# Designing a minibinder for phosphopantetheine adenylyltransferase

The binder covers a mixed surface on phosphopantetheine adenylyltransferase from Alphaproteobacteria: hydrophobic strand and helix residues, bordered by loops and charged side chains. It is an 88-residue minibinder that lays its first helix across this surface, supported by its second and third.

Target sequence: MKIGLYPGTFDPITYGHMDIISRAVKLVDKLVIGVAVNESKGPLFSVEERVEMVLQETAEFAKDAVIEAKPFNNLLIHFADQCNAHAIVRGLRAVSDFEYEFQMVAMNQKMDSSIETVFLMADPEHQAVSSRLVKEIARLDGDIDLFVPDGVSQRLYAKYGKTK

Starting design: RKLKFPSFSSLISFLYIDFYFFLIMVDDYDDDDDDDEYFKELDKMLDEFEEFAEENFGDNEEKMEEYRRIREELKELFREFLEWLRRQ

Predicted structure:
Amino acid sequence: MKIGLYPGTFDPITYGHMDIISRAVKLVDKLVIGVAVNESKGPLFSVEERVEMVLQETAEFAKDAVIEAKPFNNLLIHFADQCNAHAIVRGLRAVSDFEYEFQMVAMNQKMDSSIETVFLMADPEHQAVSSRLVKEIARLDGDIDLFVPDGVSQRLYAKYGKTK
Amino acid sequence: RKLKFPSFSSLISFLYIDFYFFLIMVDDYDDDDDDDEYFKELDKMLDEFEEFAEENFGDNEEKMEEYRRIREELKELFREFLEWLRRQ
């Protein structure tokens, strides 16, 4: 059984995340979506809310792999071991210029790992908008329907005392 | 059960995986917060990996010196990351 791990904050999950998940489920038998607790960062949604949203919005992809969503509050290496992950899925997005610089440093270390890293990209129209920006747009009464599913949109507006 | 690293390179590989995820989380939540808190969190991660290094390679001073050098490189890289992020 090939197990992949896709870690993130998912505060909230966006179409960008869903693009990556839709691709990842075709590469593994089980995809564990790791939801970082991040209490010290002051997430808008509780970890329980984030896990719930992830499961609801990714149910359509479960035809390709078993999908689990699990909170984690430890280092990713510990969580990956706990899940028996064979691969870690990483999304390429708004950190990209700095990501190149980091990869050059990493290559110089002659790395050796028993766990594979898989880089996947969201569709172009979803890459530029992070969970942070979606929250800001919603807080300012902007339209977020292009960036998050309707169920997520409703929860976002509700957090700011708004109706959709 | 305690994590085992078959080689020093495998420990460093996992360090870079966790470091990359740390950068992603900072990017996701950064607005105008105090950089000192981010460095505290980074230090906690680096301390935990230093414990892994000591448990697995602690009798090899050359590897422990290499770990400490990598630790300082990552902290400097993180400082550069924060400067880049603030200019966006």

All structures and binding outcomes here are computed, not measured. Swaps are always in the binder, and each candidate is built from and compared with the best design so far.

## 1. F19M/L23S

What do these first-helix swaps do?

Result: The candidate scores about level with the start, which is kept. Binder Met19 contacts target Met104 instead of Phe102, and binder Ser23 meets target Tyr100 instead of Phe98. The new contacts may offset the old.

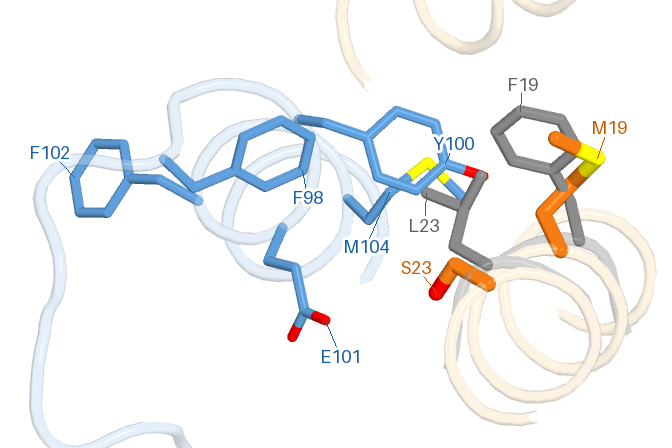
F19M/L23S near target Phe98, Tyr100, Phe102 and Met104, with old side chains gray, new ones orange and target residues blue, as in all close-ups. Each close-up shows one of several predicted models, with close polar atoms joined by dashes; only those that persist from model to model count as bonds in the text.

## 2. L3I/Y16F/F49K

How does this trio fare?

Result: It is a far poorer predicted binder, with no reliable placement, and is dropped. Binder Leu3 and Phe49 both lay against target Ile77, and binder Tyr16 against target Phe102 and Met111. A charged lysine beside Ile77 is a plausible culprit, but no swap is isolated.

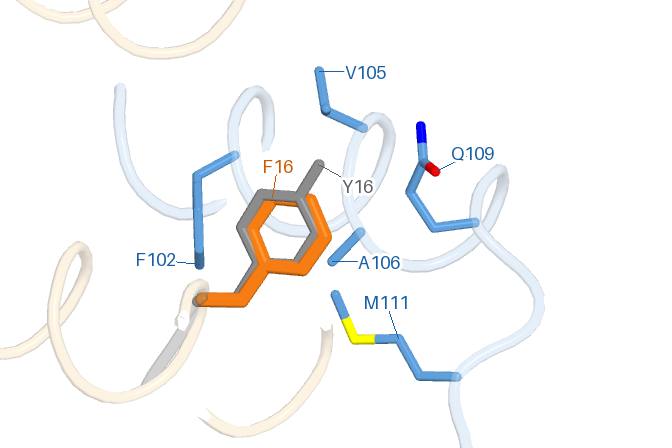
Y16F, laid onto the earlier design's pose, near target Phe102, Gln109 and Met111.

## 3. E48Y/E80S

What follows from replacing these glutamates?

Result: Predicted binding is essentially unchanged, so the start stays. In the second helix, binder Tyr48 preserves the contact with target Leu75 and the hydrogen bond to His78. In the third, binder Ser80 escapes the like charge of target Glu101 but also loses Phe98, perhaps an even trade.

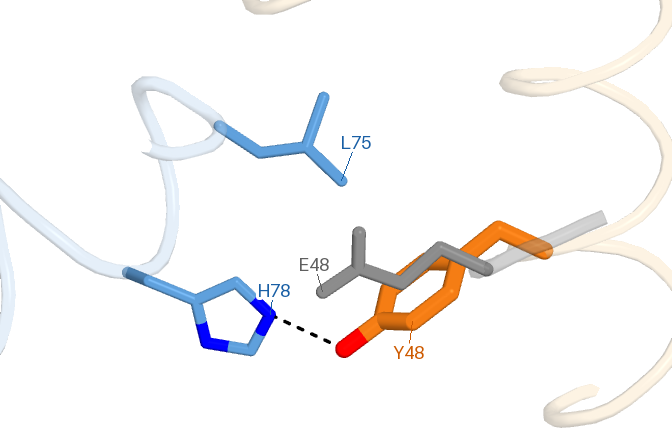
E48Y beside target Leu75 and His78.

## 4. Y16R/D18E

How do these charged residues fare in the first helix?

Result: The pair is predicted to stabilize the complex and is carried forward. Binder Arg16 gives up target Ala106 and Gln109, keeps Phe102 and Met111, and forms a salt bridge with Glu99. Arginine suits such a site, having a greasy stem and a positive tip.

Binder Glu18, like the aspartate, hydrogen-bonds to the backbone of target Leu76 and Ile77. Binder Phe8 and Ser9 also gain target Gln109. The salt bridge may explain the gain, though neither swap is tested alone.

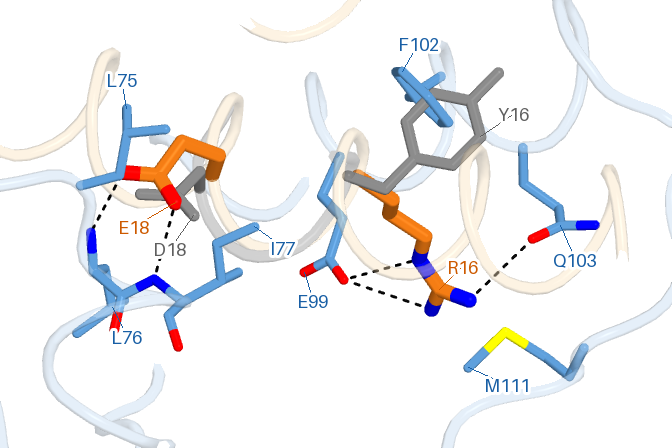
Y16R/D18E with target Leu76, Ile77, Glu99, Phe102 and Met111.

## 5. E18P/E41Q/L77F

What happens with a swap in each helix?

Result: The candidate scores far below the best design so far, cannot be placed confidently, and is discarded. Proline cannot reproduce binder Glu18's side-chain hydrogen bonds and tends to break helices. Neutral binder Gln41 cannot keep the salt bridge to target Lys41, and binder Phe77 adds bulk where leucine met target Phe98. Any of these could contribute.

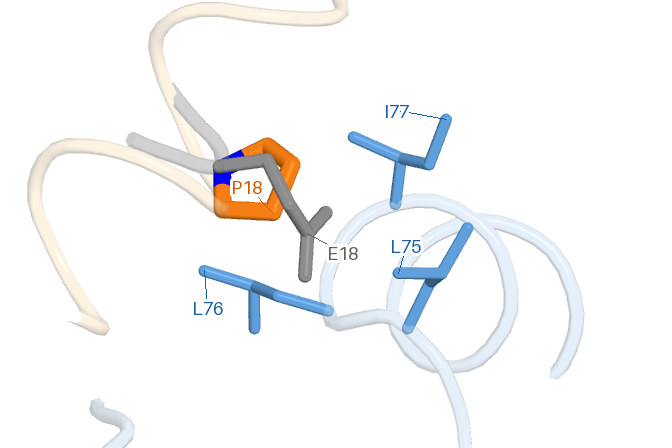
E18P, laid onto the earlier design's pose, beside target Leu75, Leu76 and Ile77.

## 6. L3S/E41Y/E48L

What do these loop and second-helix swaps bring?

Result: They are predicted to destabilize the complex greatly and are not kept. No dependable pose emerges. Serine offers little of the surface that binder Leu3 laid on target Ile77, His78 and Asp81, and the charge that paired with target Lys41 is again removed. Binder Leu48's part is unclear.

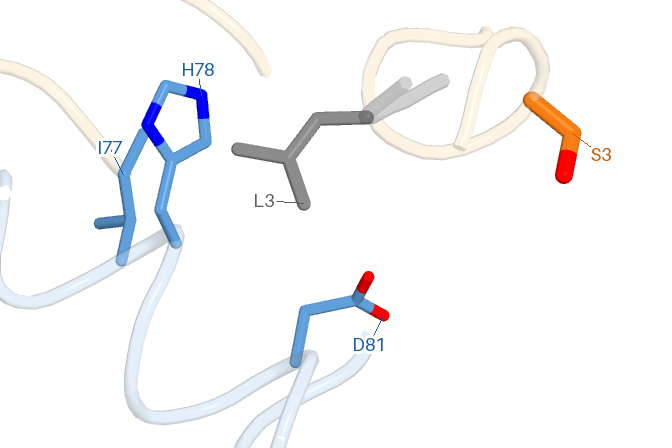
L3S, laid onto the earlier design's pose, near target Ile77, His78 and Asp81.

## 7. E48L/R69A

What if both charged residues become nonpolar?

Result: This poorer predicted binder is set aside. Binder Leu48 still touches target Leu75, but binder Ala69 loses arginine's hydrogen bond to the backbone of target Val105. Binder Phe8 and Ser9 also leave target Gln109, suggesting that this edge loosens.

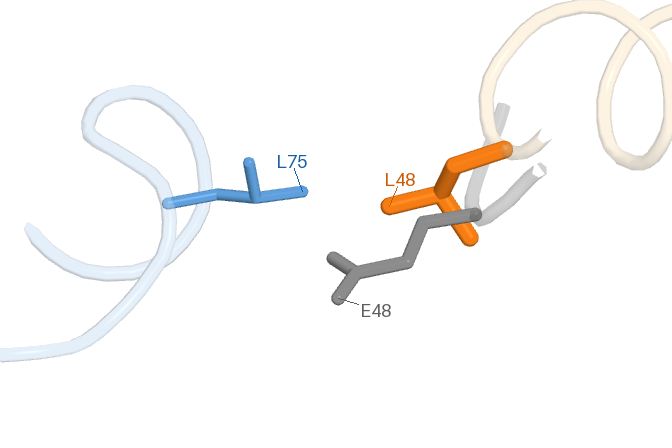
E48L beside target Leu75.

## 8. D27G/E73D

What comes of shortening these side chains?

Result: The candidate scores below the best design so far, which stands. Binder Asp27 formed salt bridges with target Arg93 and Arg132, whereas glycine only grazes Arg132. Binder Asp73 still meets target Val105. Losing the acid at this positive patch is the likelier cause.

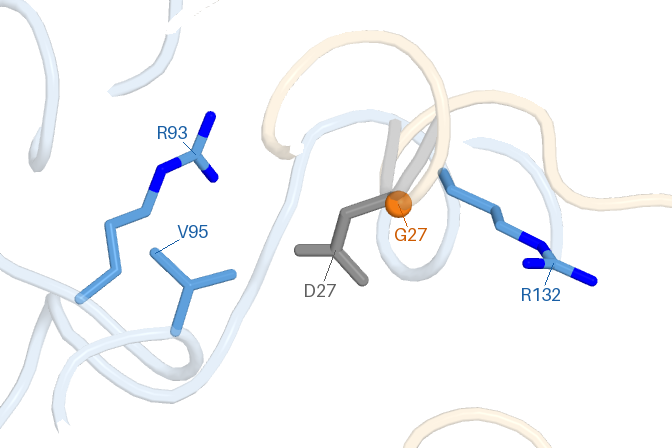
D27G near target Arg93, Val95 and Arg132.

## 9. L15M/E48L

How does E48L fare with a different partner?

Result: This pair is predicted to destabilize the complex severely, leaves the pose uncertain, and is dropped. Binder Leu15 rested on target Phe102, and flexible methionine may fit less well. E48L keeps a pose in candidate 7, which casts suspicion on Met15 or the combination.

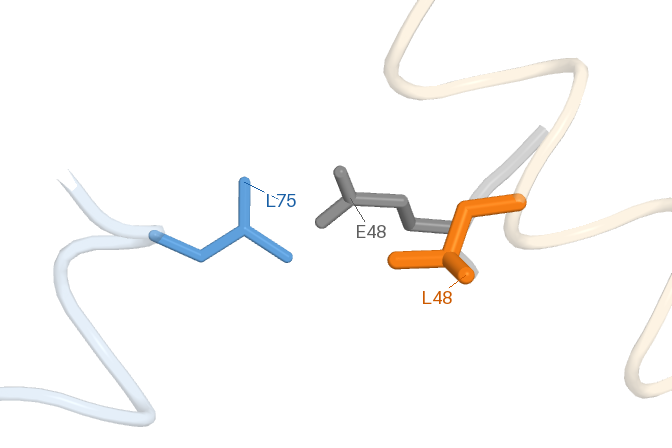
E48L beside target Leu75.

## 10. R16Y/F21L

What if one aromatic ring returns and another leaves?

Result: The candidate is a poorer predicted binder and is not adopted. Binder Tyr16 regains target Ala106 and Gln109 but has no salt bridge to Glu99. Binder Leu21 keeps target Pro7 and Leu76 yet loses Gly8 and Phe72, probably underfilling that pocket. Either loss could matter.

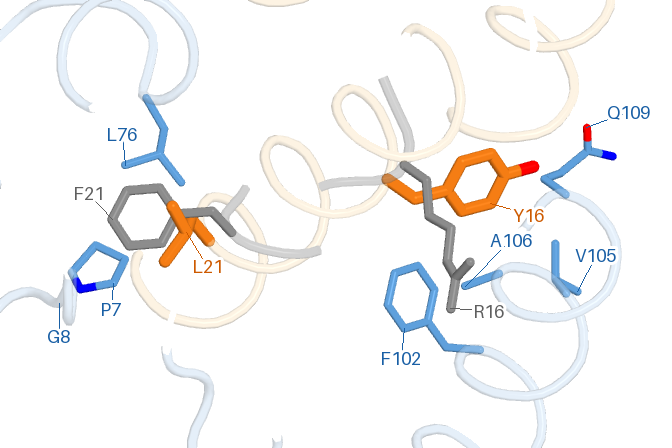
R16Y/F21L with target Pro7, Gly8, Leu76, Phe102 and Gln109.

## 11. Y20M/D34N

What do these helix and loop swaps do together?

Result: They score above the best design so far and replace it. Binder Tyr20 lay against target Arg90, Val95, Ser96 and Glu99, hydrogen-bonding to Ser96. Methionine settles on Phe98 and Glu99, while binder Ile17 gains target Ile77. A slimmer side chain may let the helix seat better. Binder residue 34 has no lasting contact in either form, though its lost charge could matter.

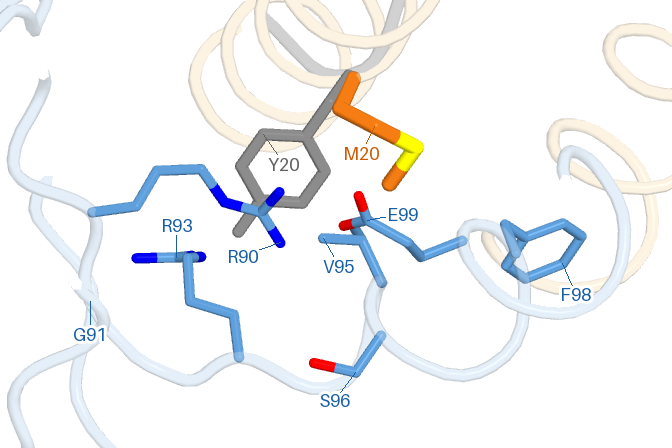
Y20M among target Arg90, Val95, Ser96, Phe98 and Glu99.

## 12. L3I/L77R

How does replacing these leucines turn out?

Result: The swaps are predicted to destabilize the complex and are left behind. Binder Ile3 keeps leucine's partners. In the third helix, binder Arg77 gains a salt bridge to target Glu101 and contact with Phe102 but loses Phe98, while binder Phe8 and Ser9 leave target Gln109. The new charge pair apparently does not repay the lost packing.

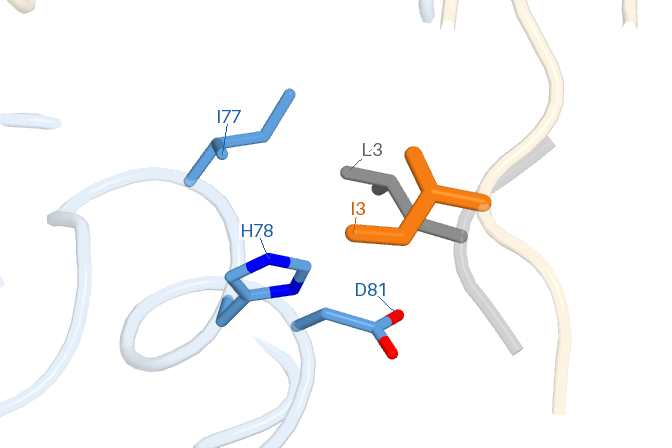
L3I beside target Ile77, His78 and Asp81.

## 13. F5W/F14M

What happens when these phenylalanines change?

Result: The candidate scores far below the best design so far and is dropped. Binder Trp5, in the opening loop, makes fuller contact with target Ile77, and binder Met14 retains target Ile77 and Ile115. These contacts do not explain the large fall, although others with target Gln109 and Phe102 disappear.

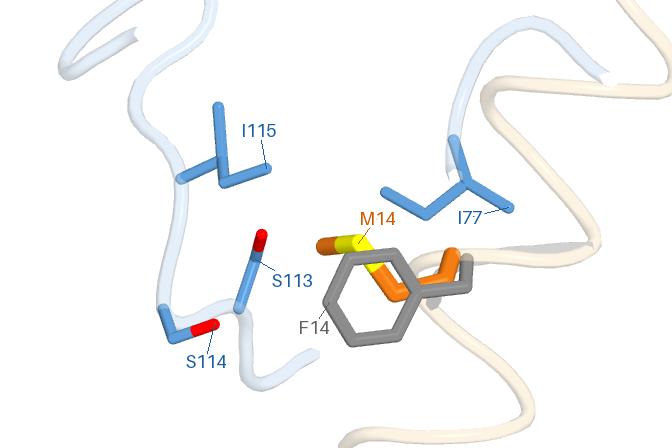
F14M near target Ile77 and Ile115.

## 14. F14Q/F52L

How do glutamine and leucine fare in place of rings?

Result: This much poorer predicted binder is also discarded. Binder Gln14 keeps target Ile77 but loses Ile115, and binder Leu52, in the second helix, keeps target His78 but loses Leu75. Together with candidate 13, this suggests that position 14 needs phenylalanine's rigid, nonpolar bulk, though both carry a second swap.

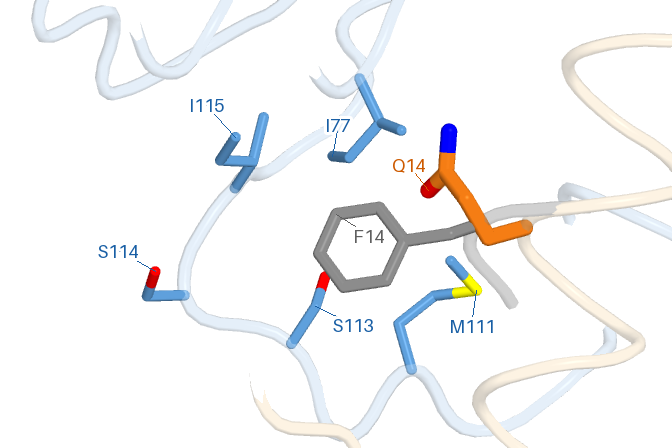
F14Q near target Ile77 and Ile115.

## 15. M25V/D27E/D30Y

What do these swaps around the first helix's end bring?

Result: The trio is predicted to stabilize the complex and is kept. Binder Val25 adds target Lys41 to its contact with Thr9, and binder Phe21 gains target Ala36. Binder Glu27 keeps the salt bridge to target Arg93 but releases Arg132, which binder Tyr30 now engages through a backbone hydrogen bond. Closer packing may be responsible, but the credit cannot be divided.

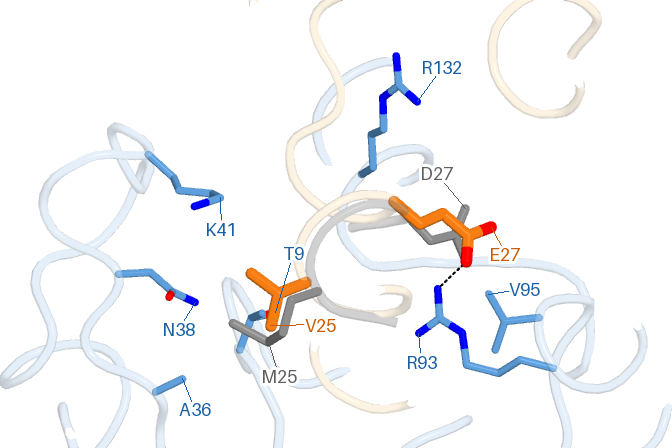
M25V/D27E near target Thr9, Lys41, Arg93 and Arg132.

## What this target wants

Candidate 15 is the best overall and a far better predicted binder than the start. It carries Y16R, D18E, Y20M, M25V, D27E, D30Y and D34N.

Final design: RKLKFPSFSSLISFLRIEFMFFLIVVEDYYDDDNDDEYFKELDKMLDEFEEFAEENFGDNEEKMEEYRRIREELKELFREFLEWLRRQ

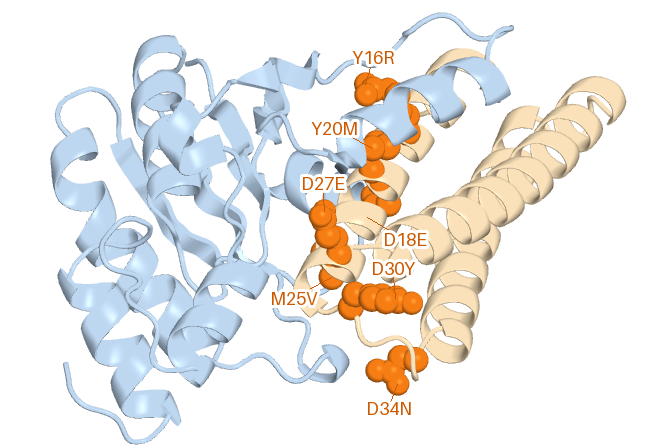
The final complex, with the target pale blue, the binder pale orange and side chains that differ from the start as orange spheres.

Since swaps come in groups, preferences at single positions are inferences. The predictions favor a first helix with well-fitted hydrophobic side chains: binder Phe14 on target Ile77 and Ile115, binder Phe21 in the pocket by target Pro7 and Phe72, binder Leu15 on target Phe102, and binder Met20 on target Phe98. Binder Leu3, Phe49 and Phe52 cover the target's Leu75 to His78 stretch, and binder Leu77 adds packing on target Phe98.

Among polar residues, they favor binder Arg16 facing target Glu99, and acids at binder positions 18, 27 and 41, facing the target's Leu76 and Ile77 backbone, Arg93 and Lys41 respectively. Contact from binder Phe8 and Ser9 to target Gln109 is missing in several lower-scoring candidates. Binder positions 19, 23 and 80 appear more forgiving.

The predictions argue against replacing the rings at binder positions 14 and 21, removing those acids, putting proline in the first helix, or trading hydrophobic packing for a charge.